# Editing a nanobody against ribosomal protein uL24

A lone cysteine sits on a strand of bacterial uL24, a protein of the large ribosomal subunit, amid aliphatic side chains bordered by charged ones. This surface is the target of the nanobody examined here.

Target sequence: MRIHRGDMVQVMAGKDKGKKGKVLATHAADNRLVVEGVGIATCHIKKQGTTPGQIIKIEKPIHASNVMILDPESGKPTRIGIKMEGTKKVRVAKKSGKTL

Starting nanobody: EVQLLESGGGEVQPGGSLRLSCAASGFTSDFDLDSWYRQAPGKQREWVSTITYYGRPYYAESVKGRFTISRDNAKNTLYLQMSSLRAEDTAVYYCAKIVLADNDGDYLEPAGIYWGQGTLVTVKP

Co-folded model of the target and the binder:
């Protein structure tokens, strides 16, 4: 997966299309990631005996194919390129050439 | 078979610190919420802290700033770092794993909630 934790992305498909957010986590095994403010679900934990119930909002994982990384210069979706800095590969925004 | 095992409880003076651990085994889900609860003598069990599968922590107001929840995914172990302990923190502390259903809905109920056996924390008067 070329998208990393901390990257800014935009949702390109589905009910959250157009939303932007920071990648909170990646799960490479199934090509999914968690984006802040995207895929919000409410978890309702029912009361059990003397244990009180609880409500927590969480971000559910979404498929990485549904997002694009944002160009740090323009703030618009961009494809990811690879550039060599010495012997090291670095990710760059293809539009601006800026390091991601 | 699923198991949760707490450790790290004990006696401590006010203002002291303890670190609780909860080792998990037998779980296959990556879509879980890990939590700490506590129960003082004569009181109902109360929520203390939760950490999401992507690492976002939540805290009860009574422990915010004093307790830190964390998780080591490689060891499948949940932690609670407790500091600035007070007499009112005396309780049996339980870890819980809340397994969520992987569905498309905006509202989730747990597929299961699993509890450890508890570890006693005593803060001396």
């Amino acid at each position: 997966m070329r998208i990393h934790r901390g990257d800014m992305v935009q949702v390109m498909a589905g009910k959250d299309k157009g939303k932007k957010g920071k990648v909170l986590a990646t799960h490479a095994a199934d090509n999914r990631l968690v984006v802040e403010g995207v895929g919000i679900a409410t978890c309702h934990i029912k009361k059990q005996g003397t244990t009180p119930g609880q409500i927590i909002k969480i971000e559910k994982p979404i498929h990485a194919s549904n997002v694009m990384i944002l160009d740090p210069e323009s703030g618009k979706p961009t494809r990811i390129g690879i550039k060599m800095e010495g012997t090291k590969k670095v990710r760059v925004a293809k539009k601006s050439g800026k390091t991601l | 078979e699923v198991q949760l095992l707490e450790s790290g409880g004990g006696e401590v003076q006010p203002g002291g610190s303890l670190r609780l651990s909860c080792a998990a085994s037998g779980f296959t889900s990556d879509f879980d919420l890990d939590s700490w609860y506590r129960q003082a003598p004569g009181k109902q069990r109360e929520w203390v802290s939760t950490i999401t599968y992507y690492g976002r922590p939540y805290y009860a107001e009574s422990v915010k700033g004093r307790f830190t929840i964390s998780r080591d995914n490689a060891k499948n172990t949940l932690y609670l770092q407790m500091s600035s302990l007070r007499a009112e923190d005396t309780a049996v502390y339980y870890c819980a794993k809340i397994v969520l259903a992987d569905n498309d809905g905006d509202y989730l109920e747990p597929a299961g909630i699993y509890w450890g056996q508890g570890t006693l924390v005593t803060v001396k008067p």

All structures and binding changes are computed, not measured, and reflect how a structure prediction model rates each variant's interface. Numbering is sequential along each chain and follows no antibody scheme. Edited residues always belong to the binder. Each variant is built from and compared with the reference, the best design so far.

## R56→K + L108→I

In CDR2, R56 forms salt bridges with target E36 and E59. In CDR3, L108 lies against target A41, C43, I58 and K60 and pairs its backbone with T42 and H44. The variant is predicted to bind more tightly and becomes the reference. K56 retains only the E59 bridge, while I108 keeps leucine's partners. Isoleucine may fit this patch better, but the contacts do not explain the gain.

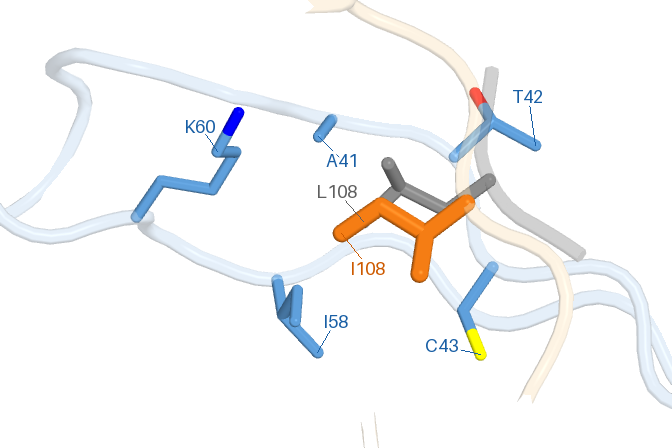
L108→I beside target A41, C43, I58 and K60, with the old side chain gray, the new one orange and target residues blue. Here and below, any dashes link polar atoms that lie close in one sampled model; the text goes by what most predictions agree on, which may be fewer bonds.

## L33→V + Y54→I + I108→A

L33 in CDR1 grazes target C43, I56 and I58. Y54 in CDR2 covers target L24 and V34 and hydrogen-bonds to E59, while I108 occupies the cysteine patch. A much weaker binder is expected. I54 reaches only target L24, A108 loses A41 and K60, and V33 just brushes I56. The smaller side chains probably leave the interface underfilled.

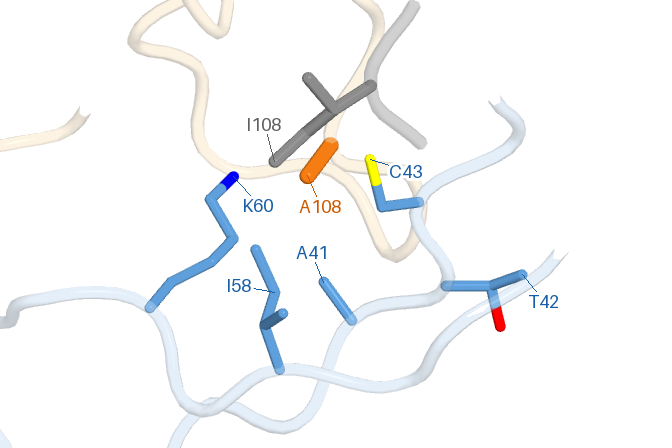
I108→A with target A41, C43, I58 and K60.

## L33→I + T50→I

L33 lies at the edge of target C43, I56 and I58, and binder T50 in CDR2 rests on I56. By the model, this variant is less likely to bind. Both isoleucines reach target I56, I33 only faintly, but binder Y58 loses its contact there, which suggests crowding.

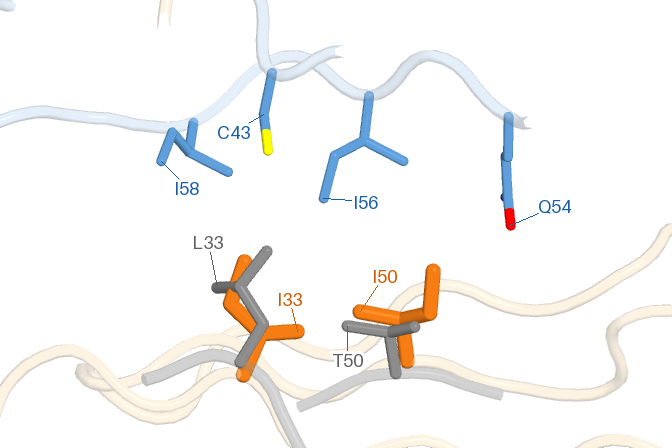
T50→I and L33→I with target C43, Q54, I56 and I58.

## Y58→N + G105→S + Y107→F

Y58 in CDR2 touches target I56 and hydrogen-bonds to the K57 backbone. In CDR3, the G105 backbone bonds to target K60, and Y107 to H44. Predicted binding is about the same, so the reference stands. These hydrogen bonds disappear, while F107 lies against target T42 and H44. The contacts leave it unclear why the losses are tolerated.

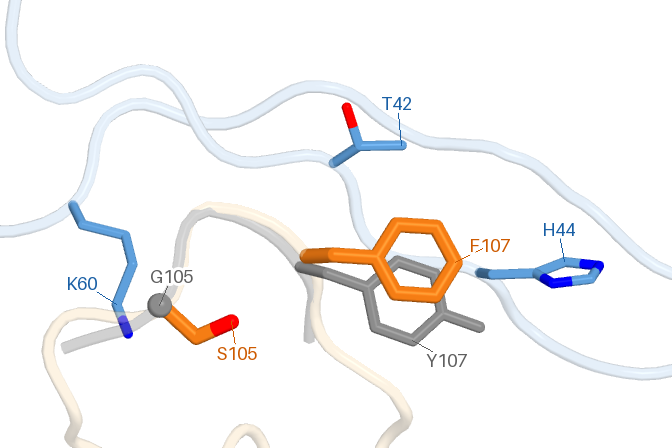
Y107→F and G105→S with target T42, H44 and K60.

## Y53→W + Y107→E + I113→H

Y53 in CDR2 meets target P61 and bonds to the E59 backbone. Y107 bonds to target H44, and I113, late in CDR3, skims I45 and Q48. The result is expected to be a stronger binder, and all three edits carry forward. W53 gives up the hydrogen bond but spans target V34 and P61, E107 keeps H44, and H113 hydrogen-bonds to Q48. Broader nonpolar cover and a polar partner for the glutamine may both contribute.

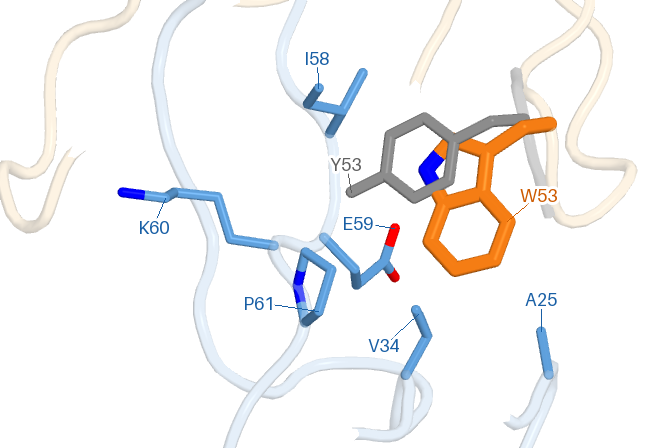
Y53→W with target A25, V34, E59 and P61.

## N103→D + P110→N

Within CDR3, the N103 backbone bonds to target K60, and P110 sits against H44 and I45. The variant is about as likely to bind, by the model, and is not retained. D103 adds a salt bridge to target K60, whereas N110 makes only glancing contacts. The effects may cancel, or both may be small.

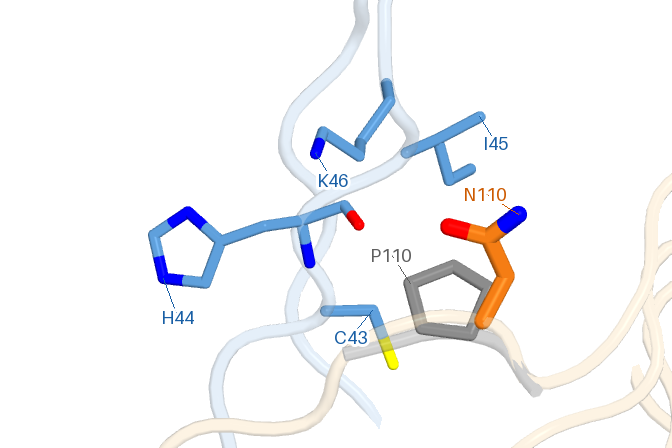
P110→N with target C43, H44, I45 and K46.

## D102→Q + G105→W

D102 in CDR3 forms a salt bridge with target R32, and the G105 backbone bonds to K60. With predicted binding essentially unchanged, the reference stays. Q102 has no steady partner, while W105 lies across target K60 and P61. The added surface may offset the lost polar contacts.

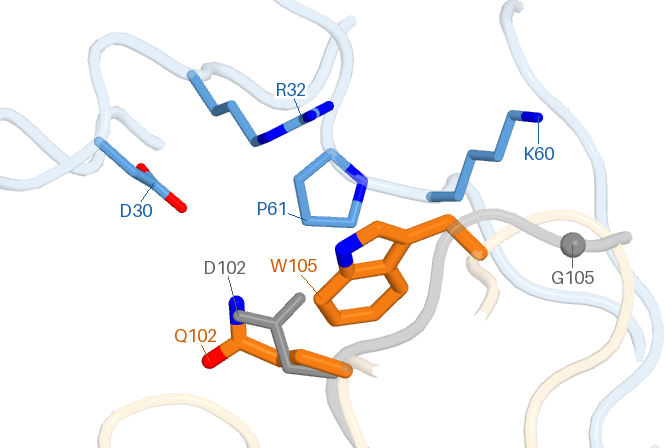
G105→W and D102→Q with target D30, R32, K60 and P61, the old binder laid onto the new pose.

## D30→T + P110→V

Binder D30 in CDR1 hydrogen-bonds to target H27, and P110 contacts target H44 and I45. The model predicts tighter binding, making this the new reference. Both new side chains touch the target only lightly. Elsewhere, binder L33 settles on target I58, and framework residues Q44 and R45 engage target T50 and T51. The benefit may therefore come indirectly, from how the nanobody sits.

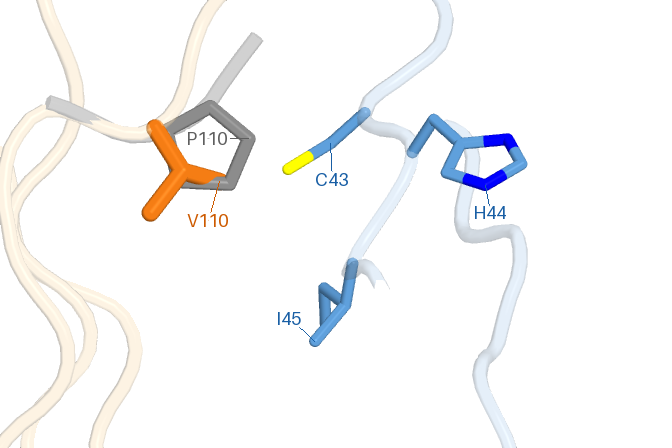
P110→V with target C43, H44 and I45.

## G105→P + E107→Y + I108→L

G105 bonds through its backbone to target K60, E107 brushes T42, and I108 covers A41, C43, I58 and K60. This combination is predicted to bind more weakly. Y107 leans on target T42 and H44, but P105 loses the hydrogen bond and L108 loses A41 and C43. Proline may restrict the loop while leucine sits less snugly.

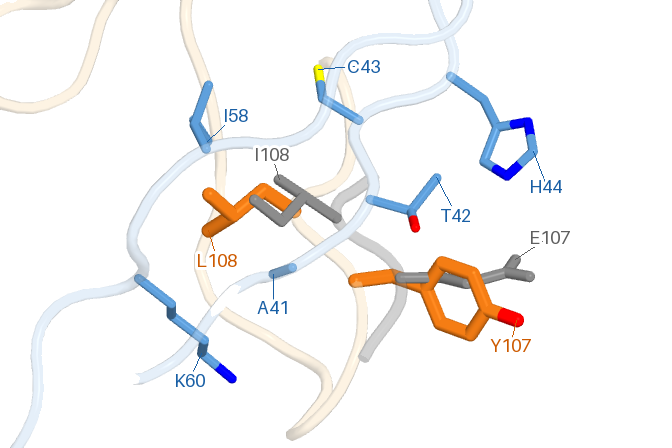
I108→L and E107→Y with target A41, T42, C43, H44 and I58.

## L33→I + N103→D + E107→G

L33 rests on target I58, the N103 backbone bonds to K60, and E107 grazes T42. Binding is much less likely, by the model. The D103 and G107 backbones bond to target K60, but I33 leaves I58, and binder D106 loses its backbone pairing with target T42. Poorer packing and a more flexible CDR3 are plausible causes.

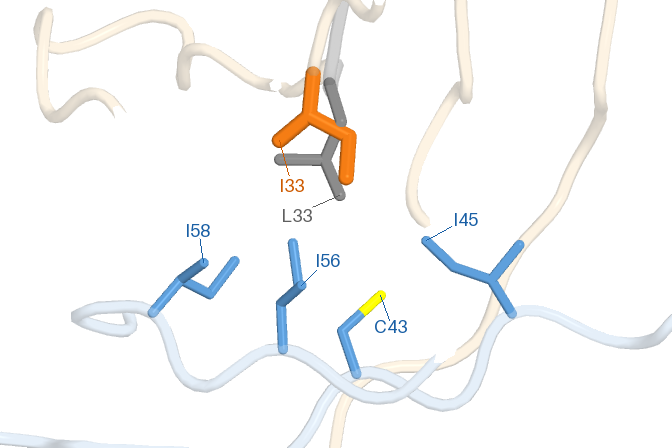
L33→I with target C43, I45, I56 and I58.

## W53→F + Y54→K

W53 covers target A25, V34 and P61, while Y54 contacts L24 and V34 and hydrogen-bonds to the side chain and backbone of E59. The variant is expected to be a much weaker binder. F53 meets target L24 and V34, and K54 forms a salt bridge with E59, but the pose shifts and the framework loses contacts with target T50 and T51. An ion pair apparently cannot replace what the larger rings provide.

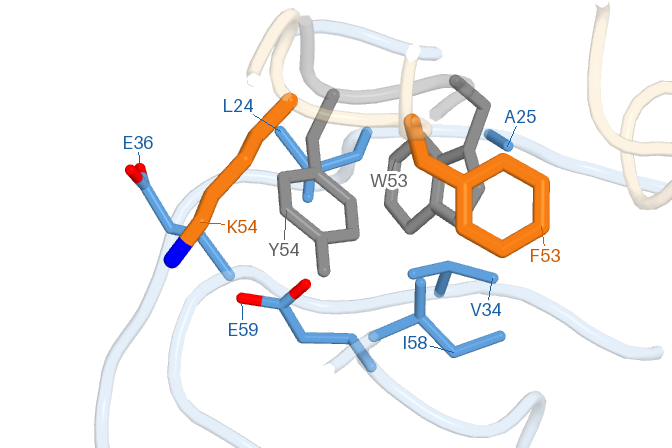
Y54→K and W53→F with target L24, A25, V34 and E59, the old binder laid onto the new pose.

## Y54→A + L100→Y

Y54 engages target L24, V34 and E59, whereas L100 in CDR3 only skims C43 and I58. Far weaker binding is predicted. A54 keeps just target L24, Y100 reaches K60, and the pose moves. Since every replacement of Y54 accompanies a large decline, its loss is the likelier cause, although it is never edited alone.

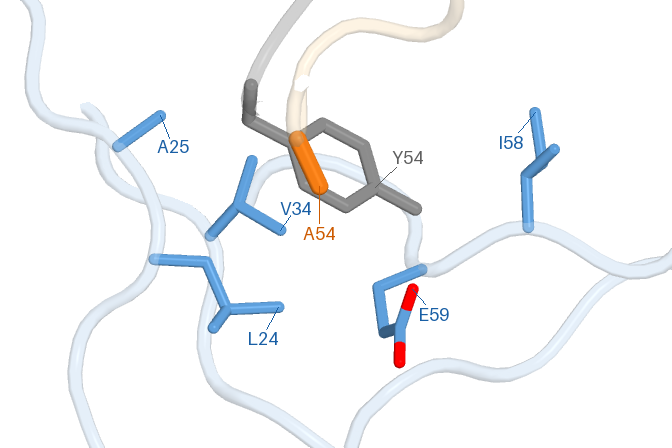
Y54→A with target L24, V34 and E59.

## F31→R + L33→I + D106→R

F31 in CDR1 lies on target H27 and P61, and L33 on I58. D106 in CDR3 forms a salt bridge with target K15 and pairs with the T42 backbone. The model rates this variant less likely to bind. R31 keeps the ring's partners and gains a bridge to target D30, but approaches R32. R106 sits near target K15, and I33 loses I58. Repulsion between positive charges may compound the lost packing.

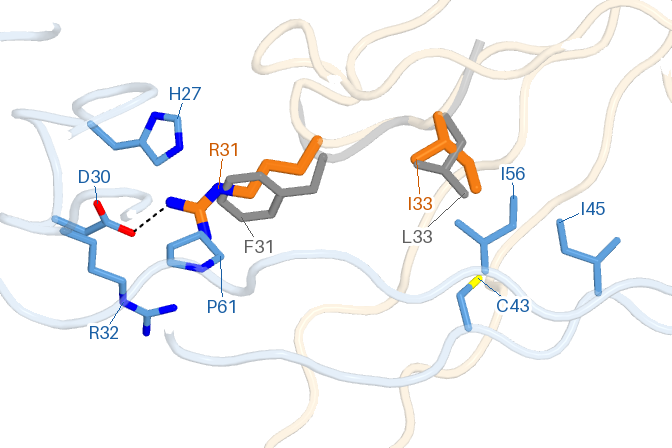
F31→R and L33→I with target H27, D30, R32, I56 and P61.

## L33→Q + I108→L

L33 and I108 both contact target I58, with I108 also covering A41, C43 and K60. The edited nanobody is predicted to bind much more weakly. L108 preserves those partners, but Q33 only brushes target I56 and I58. A polar amide probably suits these isoleucines poorly, though the leucine may share the cost.

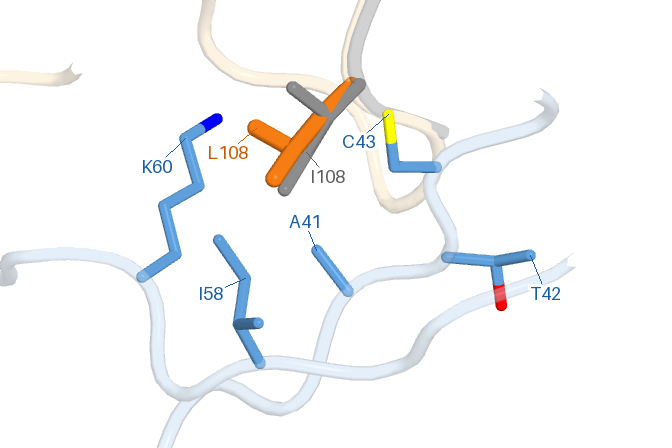
I108→L with target A41, C43, I58 and K60.

## L33→K + T50→D

Binder L33 and T50 rest on target I58 and I56, respectively. A far weaker binder is expected. K33 moves to target I56, D50 scarcely reaches Q54, and binder Y58 loses its contact with I56. Taking charged groups out of water to face this nonpolar strand is probably costly.

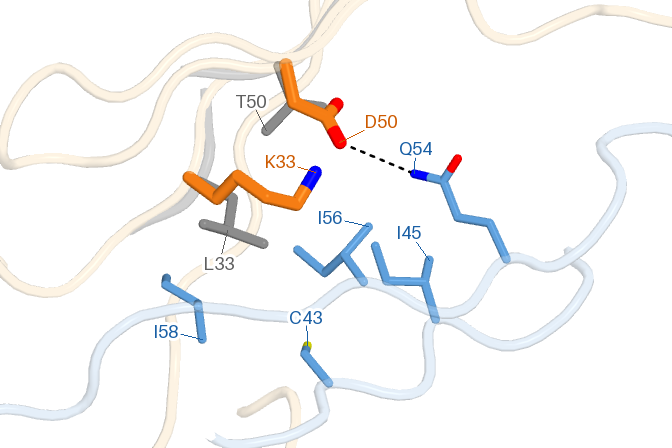
L33→K and T50→D with target Q54, I56 and I58.

## F31→N + Y58→M

F31 contacts target H27 and P61, while Y58 spans I56 and I58 and bonds to the K57 backbone. Predicted binding weakens. N31 has no steady contact, and M58 retains only target I56. An earlier variant tolerates losing Y58, which tentatively points to F31 as the greater loss.

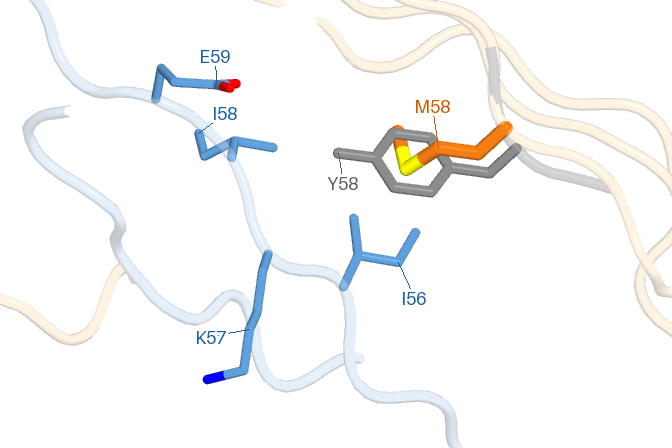
Y58→M with target I56, K57 and I58.

## L33→V + N103→W + I108→Y

L33 touches target I58, the N103 backbone bonds to K60, and I108 fills the cysteine patch. By the model, the variant is much less likely to bind. W103 lies on target K60 and P61, and Y108 adds a bond to the E59 backbone. However, V33 makes only faint contact, and binder T50 and Y58 lose target I56. The bulky rings may disturb the fit along this strand.

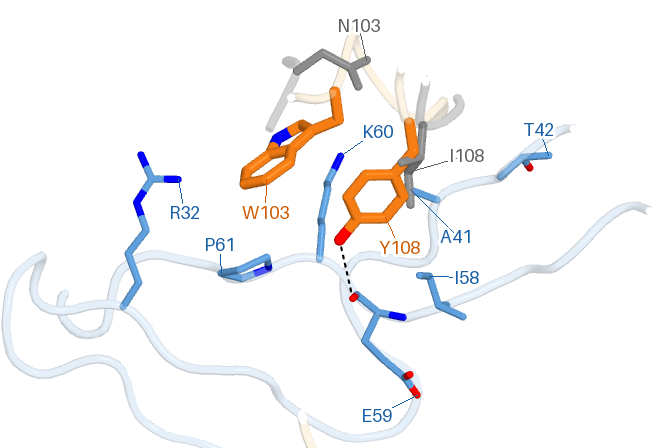
I108→Y and N103→W with target A41, I58, E59, K60 and P61.

## N103→S + H113→I

N103 bonds through its backbone to target K60, and H113 hydrogen-bonds to Q48. This variant is predicted to bind more weakly. S103 preserves the backbone bond. I113 still touches target Q48, but neither it nor binder W115 now hydrogen-bonds there, suggesting that the glutamine favors polar partners.

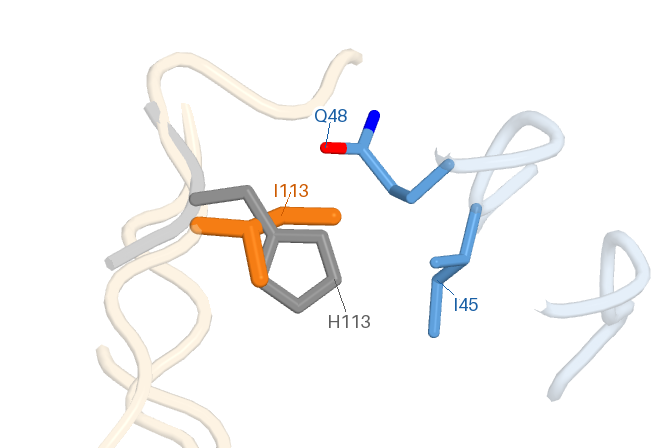
H113→I with target I45 and Q48.

## What the predictions favor against uL24

The best design carries D30→T + Y53→W + R56→K + Y107→E + L108→I + P110→V + I113→H. It is expected to be a much stronger binder than the starting nanobody, and its interface is modelled with confidence.

Final sequence: EVQLLESGGGEVQPGGSLRLSCAASGFTSTFDLDSWYRQAPGKQREWVSTITWYGKPYYAESVKGRFTISRDNAKNTLYLQMSSLRAEDTAVYYCAKIVLADNDGDEIEVAGHYWGQGTLVTVKP

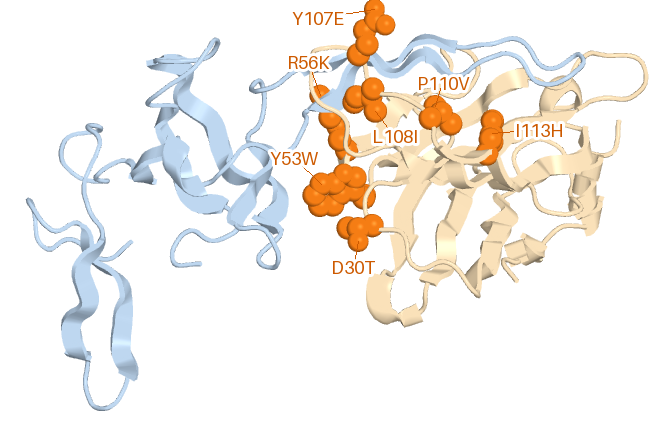
The final complex, with the target pale blue, the binder pale orange and side chains that differ from the start as orange spheres.

Because the edits always come in groups, preferences at single positions remain inferences. At the center, the predictions favor closely fitted aliphatic side chains: binder L33 against target I58, and binder I108 over target A41, C43, I58 and K60. Beside them they favor aromatic rings at binder positions 31, 53 and 54, covering target L24, H27, V34 and P61, with Y54 also hydrogen-bonding to target E59.

Around the edge, the favored design offers complementary polar groups: binder K56 for target E59, D106 for K15, and H113 for Q48. Its CDR3 backbone pairs with target T42, and its framework meets the target loop at T50 and T51. Binder positions 102, 107 and 110 appear more permissive.

The predictions disfavor variants that replace binder L33 or Y54, even when leucine only becomes isoleucine, and those that shrink or enlarge I108. They also argue against placing charges on target I56 and I58, or positive groups beside target K15 and R32. New peripheral contacts do not appear to compensate for a disturbed hydrophobic center.